# A helical minibinder against the FliG C-terminal domain-containing protein

The surface covered by this binder was a long stretch of helices, largely nonpolar but interrupted by acidic side chains. It belonged to a target annotated as a flagellar motor switch protein FliG C-terminal domain-containing protein. Every structure and effect reported here was computed by a predictive model, not measured.

Target sequence: MAMPEIPDIKPDIDLKREDVISLLLASIALEEISLAHIMNAEAEKIQEILKTCKTDELFEINDKVDKILMKAIKKEMLLQFKFENVLDLIKCNKFKKYDD

Starting binder, 94 residues: DKKIRRALSKILEYKGPAVKFLEQIFEAVKENGEDSRNIFRLISSLASILAREAKILREIIDDDDDDNEDLREEAEEIIERAERIARAARAAAQ

In silico complex, binder last:
């Protein structure tokens, strides 16, 4: 006899739209912090080497800059999707028009 | 309401450094010519993404009923800088 359980299907506990927007924005902020850490960790090294661009380090610096930019692009493309979802929620306007 | 403004402020706080990083890299490599063509393309691509995100942020800020003029101004500065660096990098990558 299987123990009955309430499925993970919740009764529709609706987070208020403002709470969902706040949670999504907080998620975006956390991803931006992660990206800033990546950029800060590499930026000081890169800037120092670029000031002395007279060495064969130029090839290594180009490779590092390429990798950092590619990683940042990948993360920002995902974040852009989240930004667009937040805007769609705001423009849906269902809470504001519905009640009276 | 306070949570939304706080999150928006944090996002902008980290967007500014991202644009500044692109400006610094571009200034450092803009004299390298064709050896940095791929970097110029990547700068332009990332700058364009950052500009689009900042435009979306501005719309979110405008829709929020808080006193957010400071945040709107930050978003507009980011848009202007990101679009400027995107154009410069695209021209350099030709």
């Amino acid at each position: 006899m299987a123990m009955p359980e309430i499925p993970d299907i919740k009764p529709d506990i609706d987070l208020k739209r403002e709470d969902v927007i706040s949670l999504l924005l907080a998620s975006i902020a956390l991803e931006e912090i992660s990206l800033a850490h990546i950029m800060n960790a590499e930026a000081e090294k890169i800037q120092e080497i670029l000031k002395t661009c007279k060495t064969d380090e130029l090839f290594e610096i180009n490779d590092k800059v390429d990798k950092i930019l590619m990683k940042a692009i990948k993360k920002e493309m995902l974040l852009q999707f989240k930004f667009e979802n937040v805007l769609d929620l705001i423009k849906c306007n269902k809470f504001k028009k519905y009640d009276d | 309401d306070k949570k939304i403004r706080r999150a928006l402020s944090k996002i902008l706080e980290y967007k500014g450094p991202a644009v500044k990083f692109l400006e610094q890299i571009f200034e450092a490599v803009k004299e390298n010519g064709e050896d940095s063509r791929n970097i110029f393309r990547l700068i332009s691509s990332l700058a364009s993404i950052l500009a689009r995100e900042a435009k979306i942020l501005r719309e979110i800020i405008d829709d929020d009923d808080d006193d957010n003029e400071d945040l709107r101004e930050e978003a507009e500065e980011i848009i202007e800088r990101a679009e400027r660096i995107a154009r410069a990098a695209r021209a350099a990558a030709q």

The binder's first helix ran from target I21 to L50, and its second from target N62 to K91. Near the middle, binder K15 formed salt bridges with target E32 and E76. Each variant was made from, and compared with, the best design so far, called the parent sequence.

## I11L and I60M

Binder I11, in the first helix, lay against target L25, I28, A29 and F83, and binder I60, in the second, against V86, L87 and I90. The variant was predicted to bind about as strongly as the parent sequence, which was retained. Leucine kept the same partners and methionine added target L25 and F83, while binder D63 left I90. Both sites apparently accepted these similarly sized hydrophobic residues.

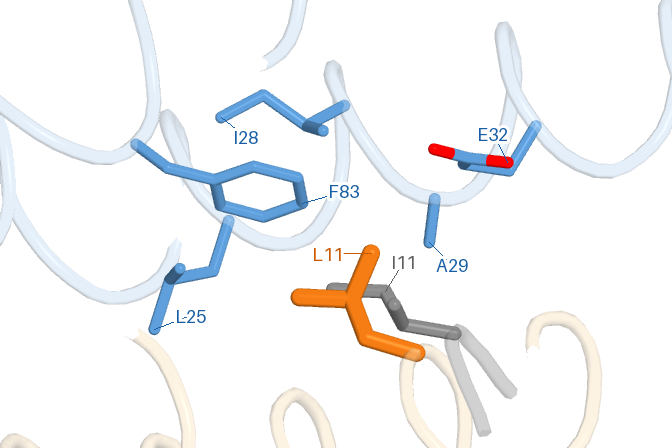
I11L beside target L25, I28, A29 and F83, with the old side chain gray, the new one orange and target residues blue. Dashes in these pictures mark polar contacts in a single prediction; the text counts only contacts that most of the models share.

## K10G and E53T

Binder K10 grazed target A29. In the second helix, E53 touched target Q80 and F83 and hydrogen-bonded to the Q80 backbone, close to the like charges of E32 and E76. Predicted binding was looser. T53 hydrogen-bonded to target E76 but lost the backbone bond, and binder K15 left F83. These losses, or glycine's tendency to destabilize helices, may have outweighed any relief of repulsion.

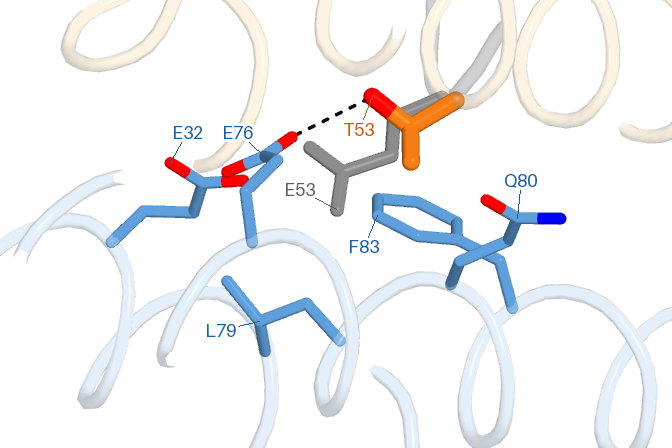
E53T among target E32, E76, Q80 and F83.

## L22H and I60V

Binder L22, in the first helix, only brushed target L69, whereas I60 rested on target V86, L87 and I90. Together, the substitutions greatly impaired predicted binding. The variant could not be placed reliably. A polar histidine in nonpolar surroundings and the shorter reach of valine were both plausible causes.

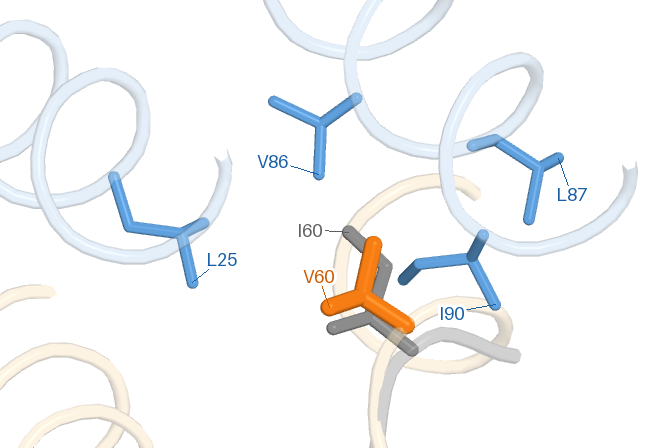
I60V laid onto the parent's pose, with target L25, V86, L87 and I90.

## I43L, I49F and E59A

Along the binder's second helix, I43 grazed target L69, I49 met target E76, and E59 touched target L87 while pairing with K91. The variant was a far weaker binder in prediction, with no dependable arrangement on the target. Alanine could not keep the salt bridge, and phenylalanine may have crowded the interface, but neither effect was isolated.

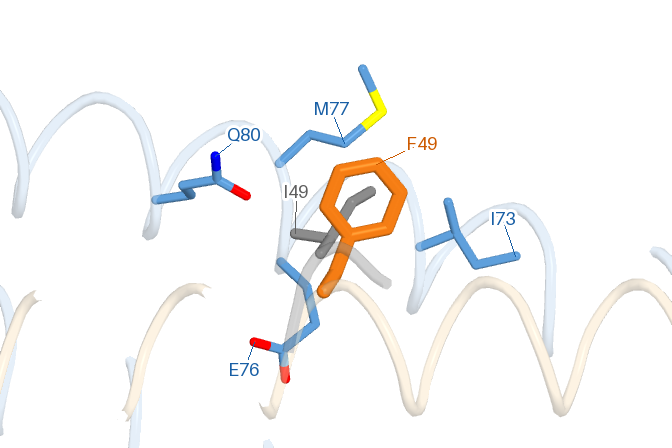
I49F beside target I73, E76, M77 and Q80.

## E59W and D63E

At the end of the second helix, binder E59 contacted target L87 and K91, and binder D63 touched I90. Modelled binding was far looser, and the geometry of the complex was uncertain. Exchanging a charge partner of target K91 for a bulky indole was a possible cause, although the longer acid at position 63 may have contributed.

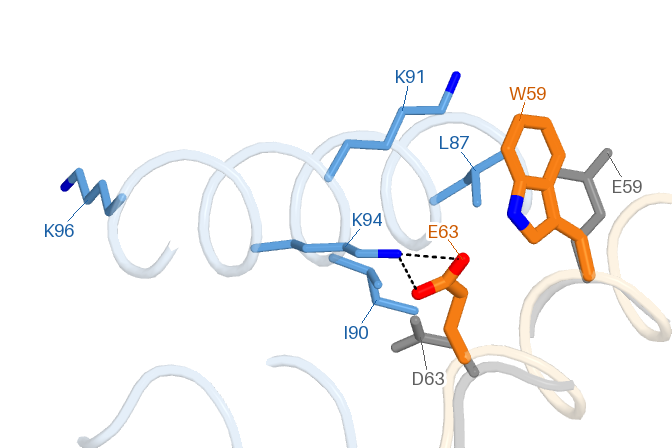
E59W and D63E near target L87, I90 and K91.

## K10I and L42Q

Binder K10 scarcely reached target A29, while L42, in the second helix, covered target D66, L69, M70 and I73. The substitutions had essentially no effect on predicted binding and were not kept. I10 settled against target A29 and I33, and Q42 gave up target M70 but hydrogen-bonded to D66. Gains and losses may have balanced.

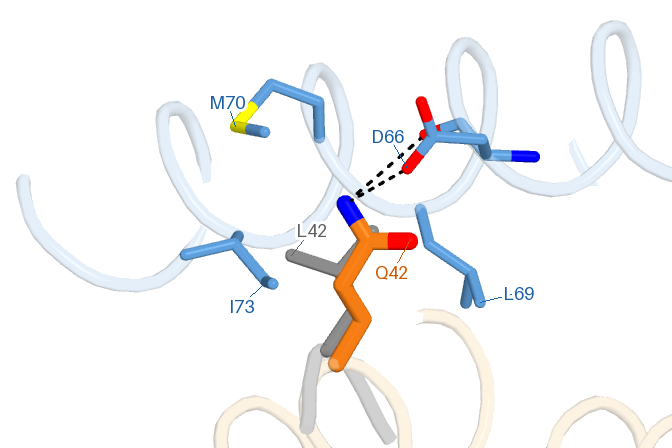
L42Q against target D66, L69, M70 and I73.

## I39M and I60G

Binder I39, early in the second helix, touched target N62 and V65, and binder I60 occupied the patch around V86. This variant was predicted to be much the weaker binder, and no trustworthy complex emerged. Glycine probably cost both hydrophobic contact and helix stability, though methionine's share remained unknown.

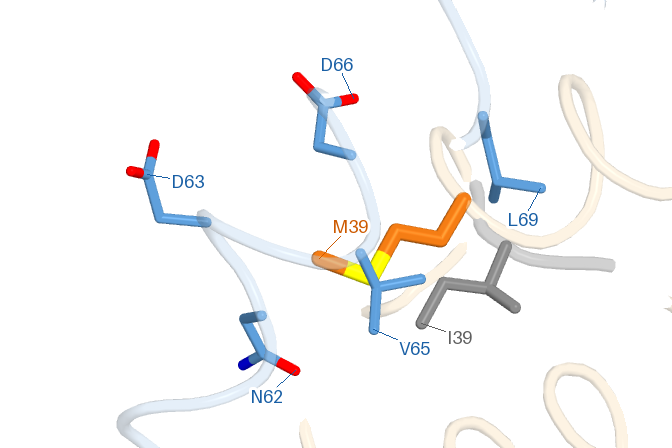
I39M near target N62, V65, D66 and L69.

## D1S and I39N

The binder's terminal D1 had no consistent partner, and I39 lay on target N62 and V65. The variant was predicted to bind more tightly and became the parent sequence. S1 hydrogen-bonded to target E18. N39 kept its predecessor's neighbors and added hydrogen bonds to target D66 and the N62 backbone, while binder I25 and I43 gained contact with target A43 and L69, respectively. An amide probably suited this polar patch, and removing an acid near E18 may also have helped.

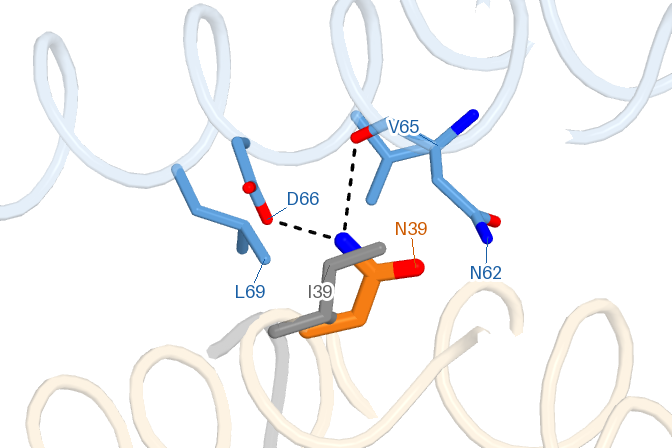
I39N beside target N62, V65, D66 and L69.

## F21M and I49D

Binder F21, in the first helix, rested on target M39 and A43, and binder I49 on E76 and M77. The pair severely impaired computed binding and left the binder's position unresolved. Aspartate would have brought a negative charge beside target E76, and losing the aromatic ring may have compounded the cost.

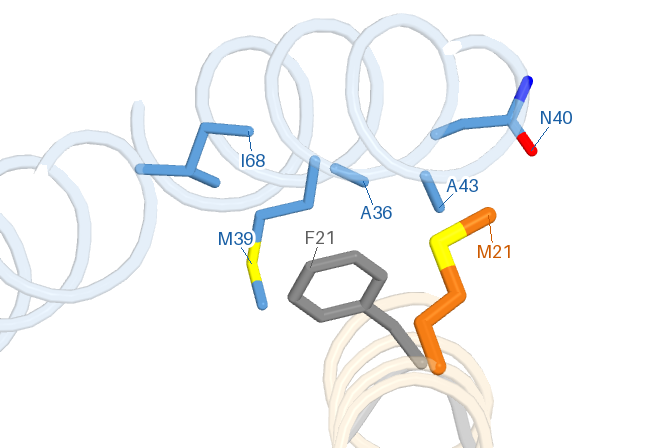
F21M laid onto the parent's pose, with target A36, M39, N40 and A43.

## N38R and I60L

Binder N38 hydrogen-bonded to target D66, and I60 now touched target L25, V86 and I90. The variant was the weaker predicted binder. R38 formed a salt bridge with D66, but binder N39 lost its hydrogen bond there, and L60 exchanged target L25 for L87. Arginine may have competed with its neighbor, or leucine may have fitted less well.

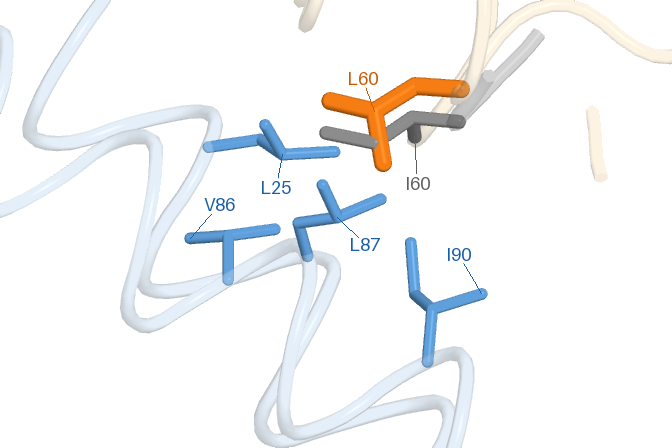
I60L against target L25, V86, L87 and I90.

## A7K and L42F

Binder A7, in the first helix, touched target L25, and L42 spanned target D66, L69, M70 and I73. Predicted binding loosened. K7 hydrogen-bonded to target S22 and F42 kept leucine's partners, but binder N38 lost its bond to D66, and binder S1 and I4 lost packing against E18 and I21. The larger side chains may have displaced their neighbors.

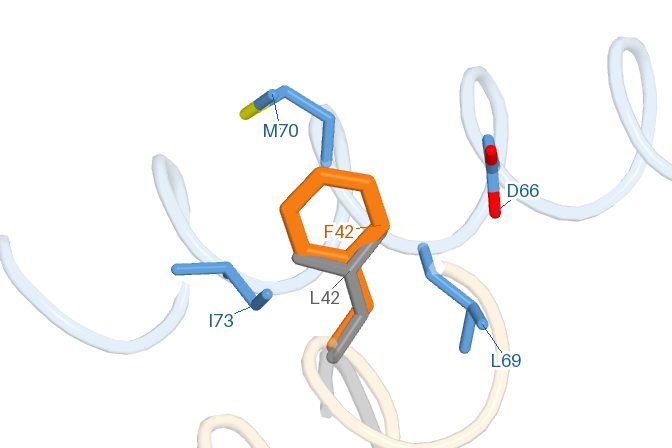
L42F against target D66, L69, M70 and I73.

## F21N and I61A

Binder F21 lay on target M39 and A43, whereas I61, in the second helix, had no lasting target contact. The substitutions impaired modelled binding. N21 only skimmed target A36, M39 and N40, although polar links to target N62 and K91 appeared elsewhere. Lost ring packing was a likely cause, but alanine may also have weakened the binder's own fold.

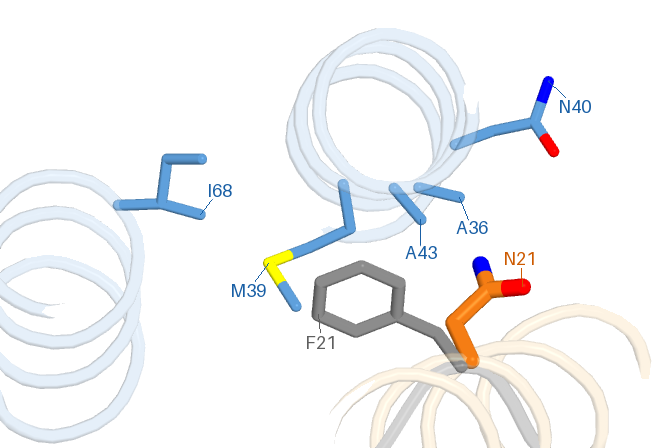
F21N near target A36, M39, N40 and A43.

## L42Y and L57F

In the second helix, binder L42 covered the patch from target D66 to I73, and binder L57 met F83. The variant was predicted to be weaker. Both rings kept the old partners, yet binder N38 again lost its hydrogen bond to target D66. The same loss had accompanied L42F, suggesting that a ring at position 42 disturbed this polar site.

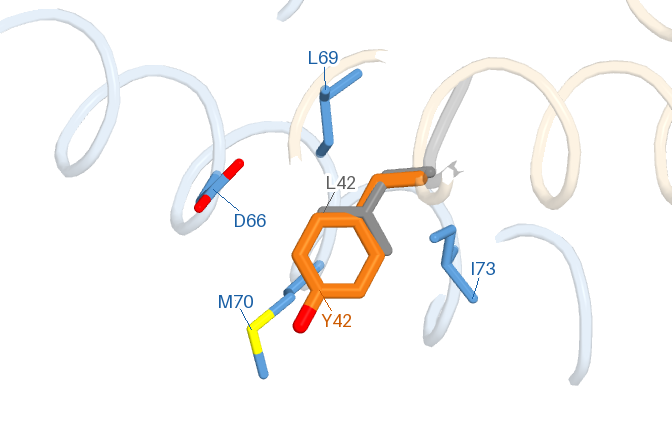
L42Y against target D66, L69, M70 and I73.

## A18T, Q24K and A28S

Binder A18, Q24 and A28, along the first helix, made glancing contact with target M39, Q47 and L50, respectively. Predicted binding tightened, and all three substitutions entered the parent sequence. The new contacts remained light: T18 approached target L35, A36, M39 and E76, K24 stayed near target Q47, and S28 brushed target Q47 and L50. Binder F21 shifted from target A43 to N40. These small changes did not clearly explain the gain.

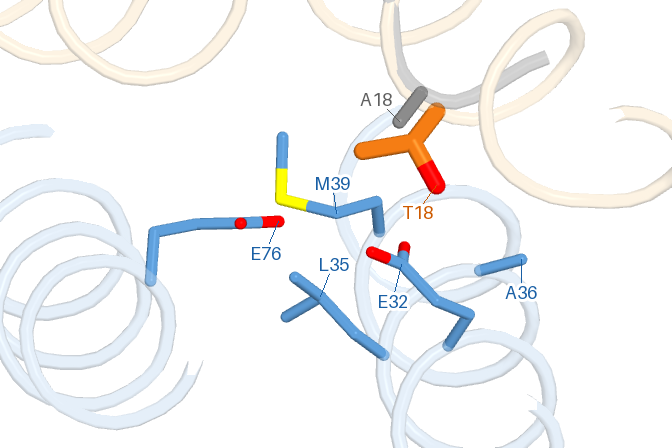
A18T among target L35, A36, M39 and E76.

## V29N and E59S

Binder V29, in the first helix, lightly touched target L50 and V65, and binder E59 leaned on L87. The substitutions greatly impaired predicted binding. N29 grazed target N62 and V65, and S59 still met L87, but binder I25, N39 and I60 lost interactions with target A43, D66 and L87, respectively. Such scattered losses suggested a subtle change in how the helices were seated.

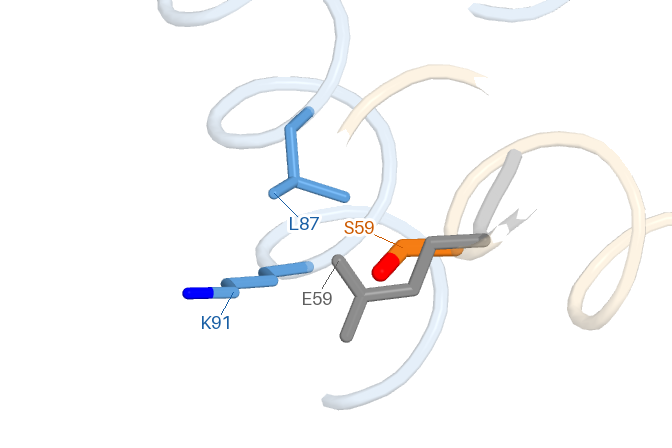
E59S beside target L87 and K91.

## L8M, F21G and I49Q

Binder L8 touched target L25, F21 covered target M39 and N40, and I49 met target E76. The variant was computed to be a far weaker binder and had no reliable placement. Replacing a ring with glycine in mid-helix was a likely liability, though the other substitutions could not be excluded.

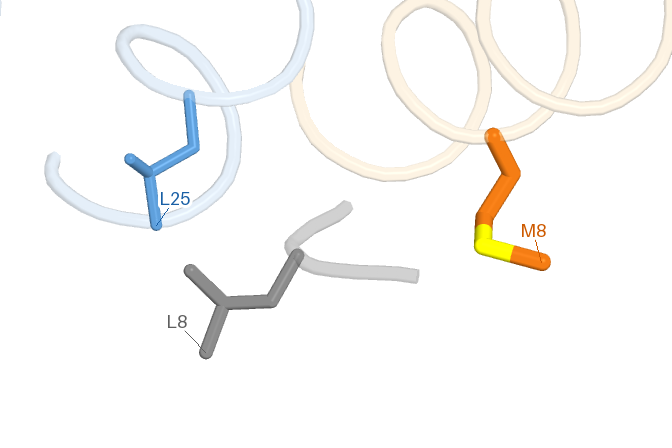
L8M laid onto the parent's pose, with target L25.

## L46I and L57F

Binder L46, midway along the second helix, touched target A72, I73 and E76, and binder L57 touched F83. Modelled binding was looser. The new isoleucine met target L69 and I73, leaving A72 and E76, and binder K15 lost its salt bridge to E76. Branching nearer the backbone may have redirected the packing. F57 stayed on target F83 but, having appeared in another weaker variant, could also have been responsible.

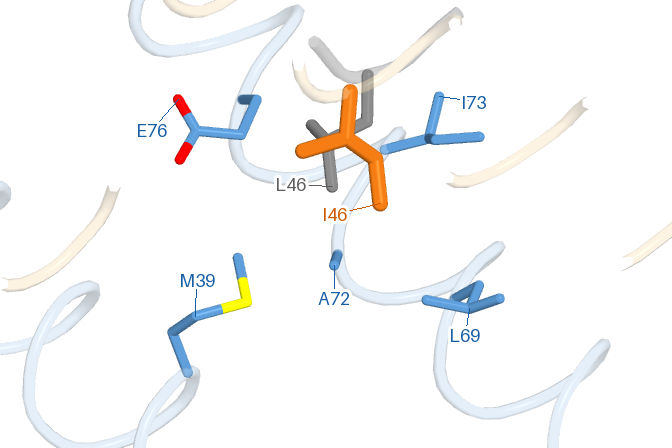
L46I among target L69, A72, I73 and E76.

## K3R and E53Y

Binder K3, early in the first helix, formed a salt bridge with target D19, and E53 lay on target Q80 and F83 near E32 and E76. The pair sharply impaired predicted binding, leaving no credible complex to inspect. Since arginine preserved the charge, an oversized tyrosine seemed the likelier cause.

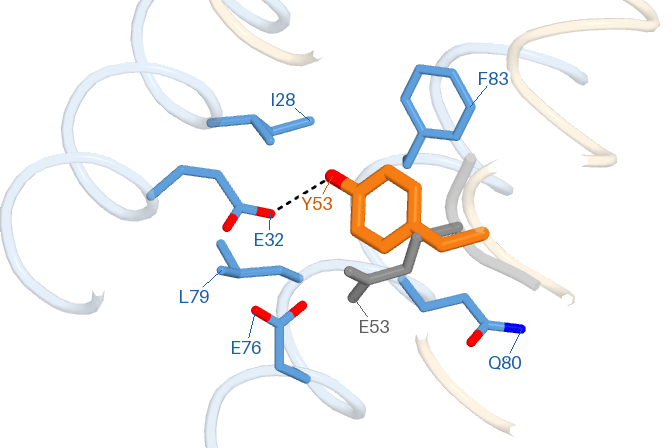
E53Y among target E32, E76, Q80 and F83.

## E53N and I56L

Binder E53 still faced the acidic target residues E32 and E76, while I56, a turn further along, touched target F83 and L87. The variant was the stronger predicted binder and became the parent sequence. N53 hydrogen-bonded to target Q80 and to the side chain and backbone of E76, and L56 kept isoleucine's partners. Binder K15 gained contact with F83, while binder R52 left Q80. Replacing a repelled acid with a compact hydrogen-bond donor was a plausible explanation, although the substitutions were not tested separately.

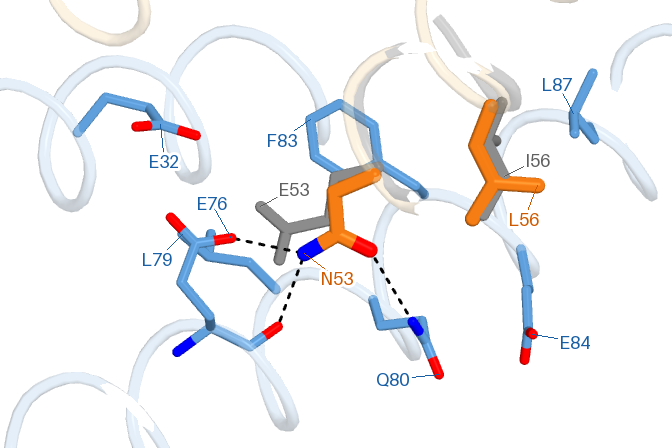
E53N and I56L with target E32, E76, Q80, F83 and L87.

## The resulting design and the target's preferences

The best design carried D1S, A18T, Q24K, A28S, I39N, E53N and I56L. It was predicted to bind far better than the starting sequence, with a confidently modelled interface.

Final sequence: SKKIRRALSKILEYKGPTVKFLEKIFESVKENGEDSRNNFRLISSLASILARNAKLLREIIDDDDDDNEDLREEAEEIIERAERIARAARAAAQ

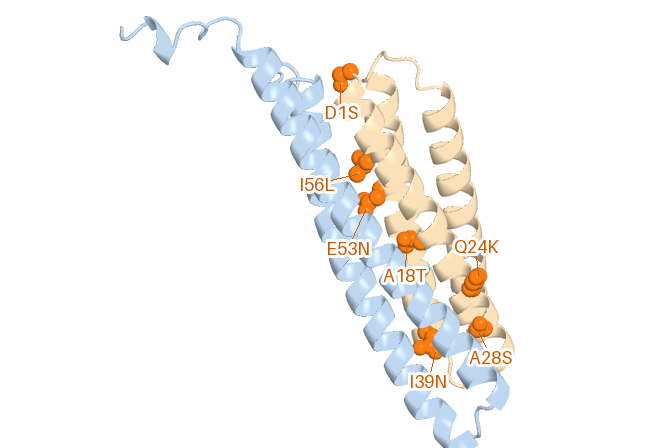
The final complex, with the target pale blue, the binder pale orange and side chains that differ from the start as orange spheres.

The predictions favored a hydrophobic framework of closely fitted side chains. Binder I4, L8 and I11 covered the region around target L25, and aromatic F21 lay on target M39. Aliphatic residues at binder positions 42, 46 and 49 followed target L69 to M77, and those at 56, 57 and 60 covered F83 to I90. Leucine at 11, glutamine at 42 and methionine at 60 were tolerated in the combinations tried.

Opposite the target's acids, the favored designs placed hydrogen-bond donors or a positive charge: binder S1 at E18, N38 and N39 at D66, N53 at E76, and K15 between E32 and E76. Binder E59 and D63 supplied acidic partners for target K91, and in the final model binder T18 hydrogen-bonded to the backbone of A36.

The predictions disfavored variants with aromatic rings at binder positions 42, 49, 53 or 57, with valine, glycine or leucine at 60, or without F21 or E59. Because every variant combined substitutions, each of these preferences remained an inference.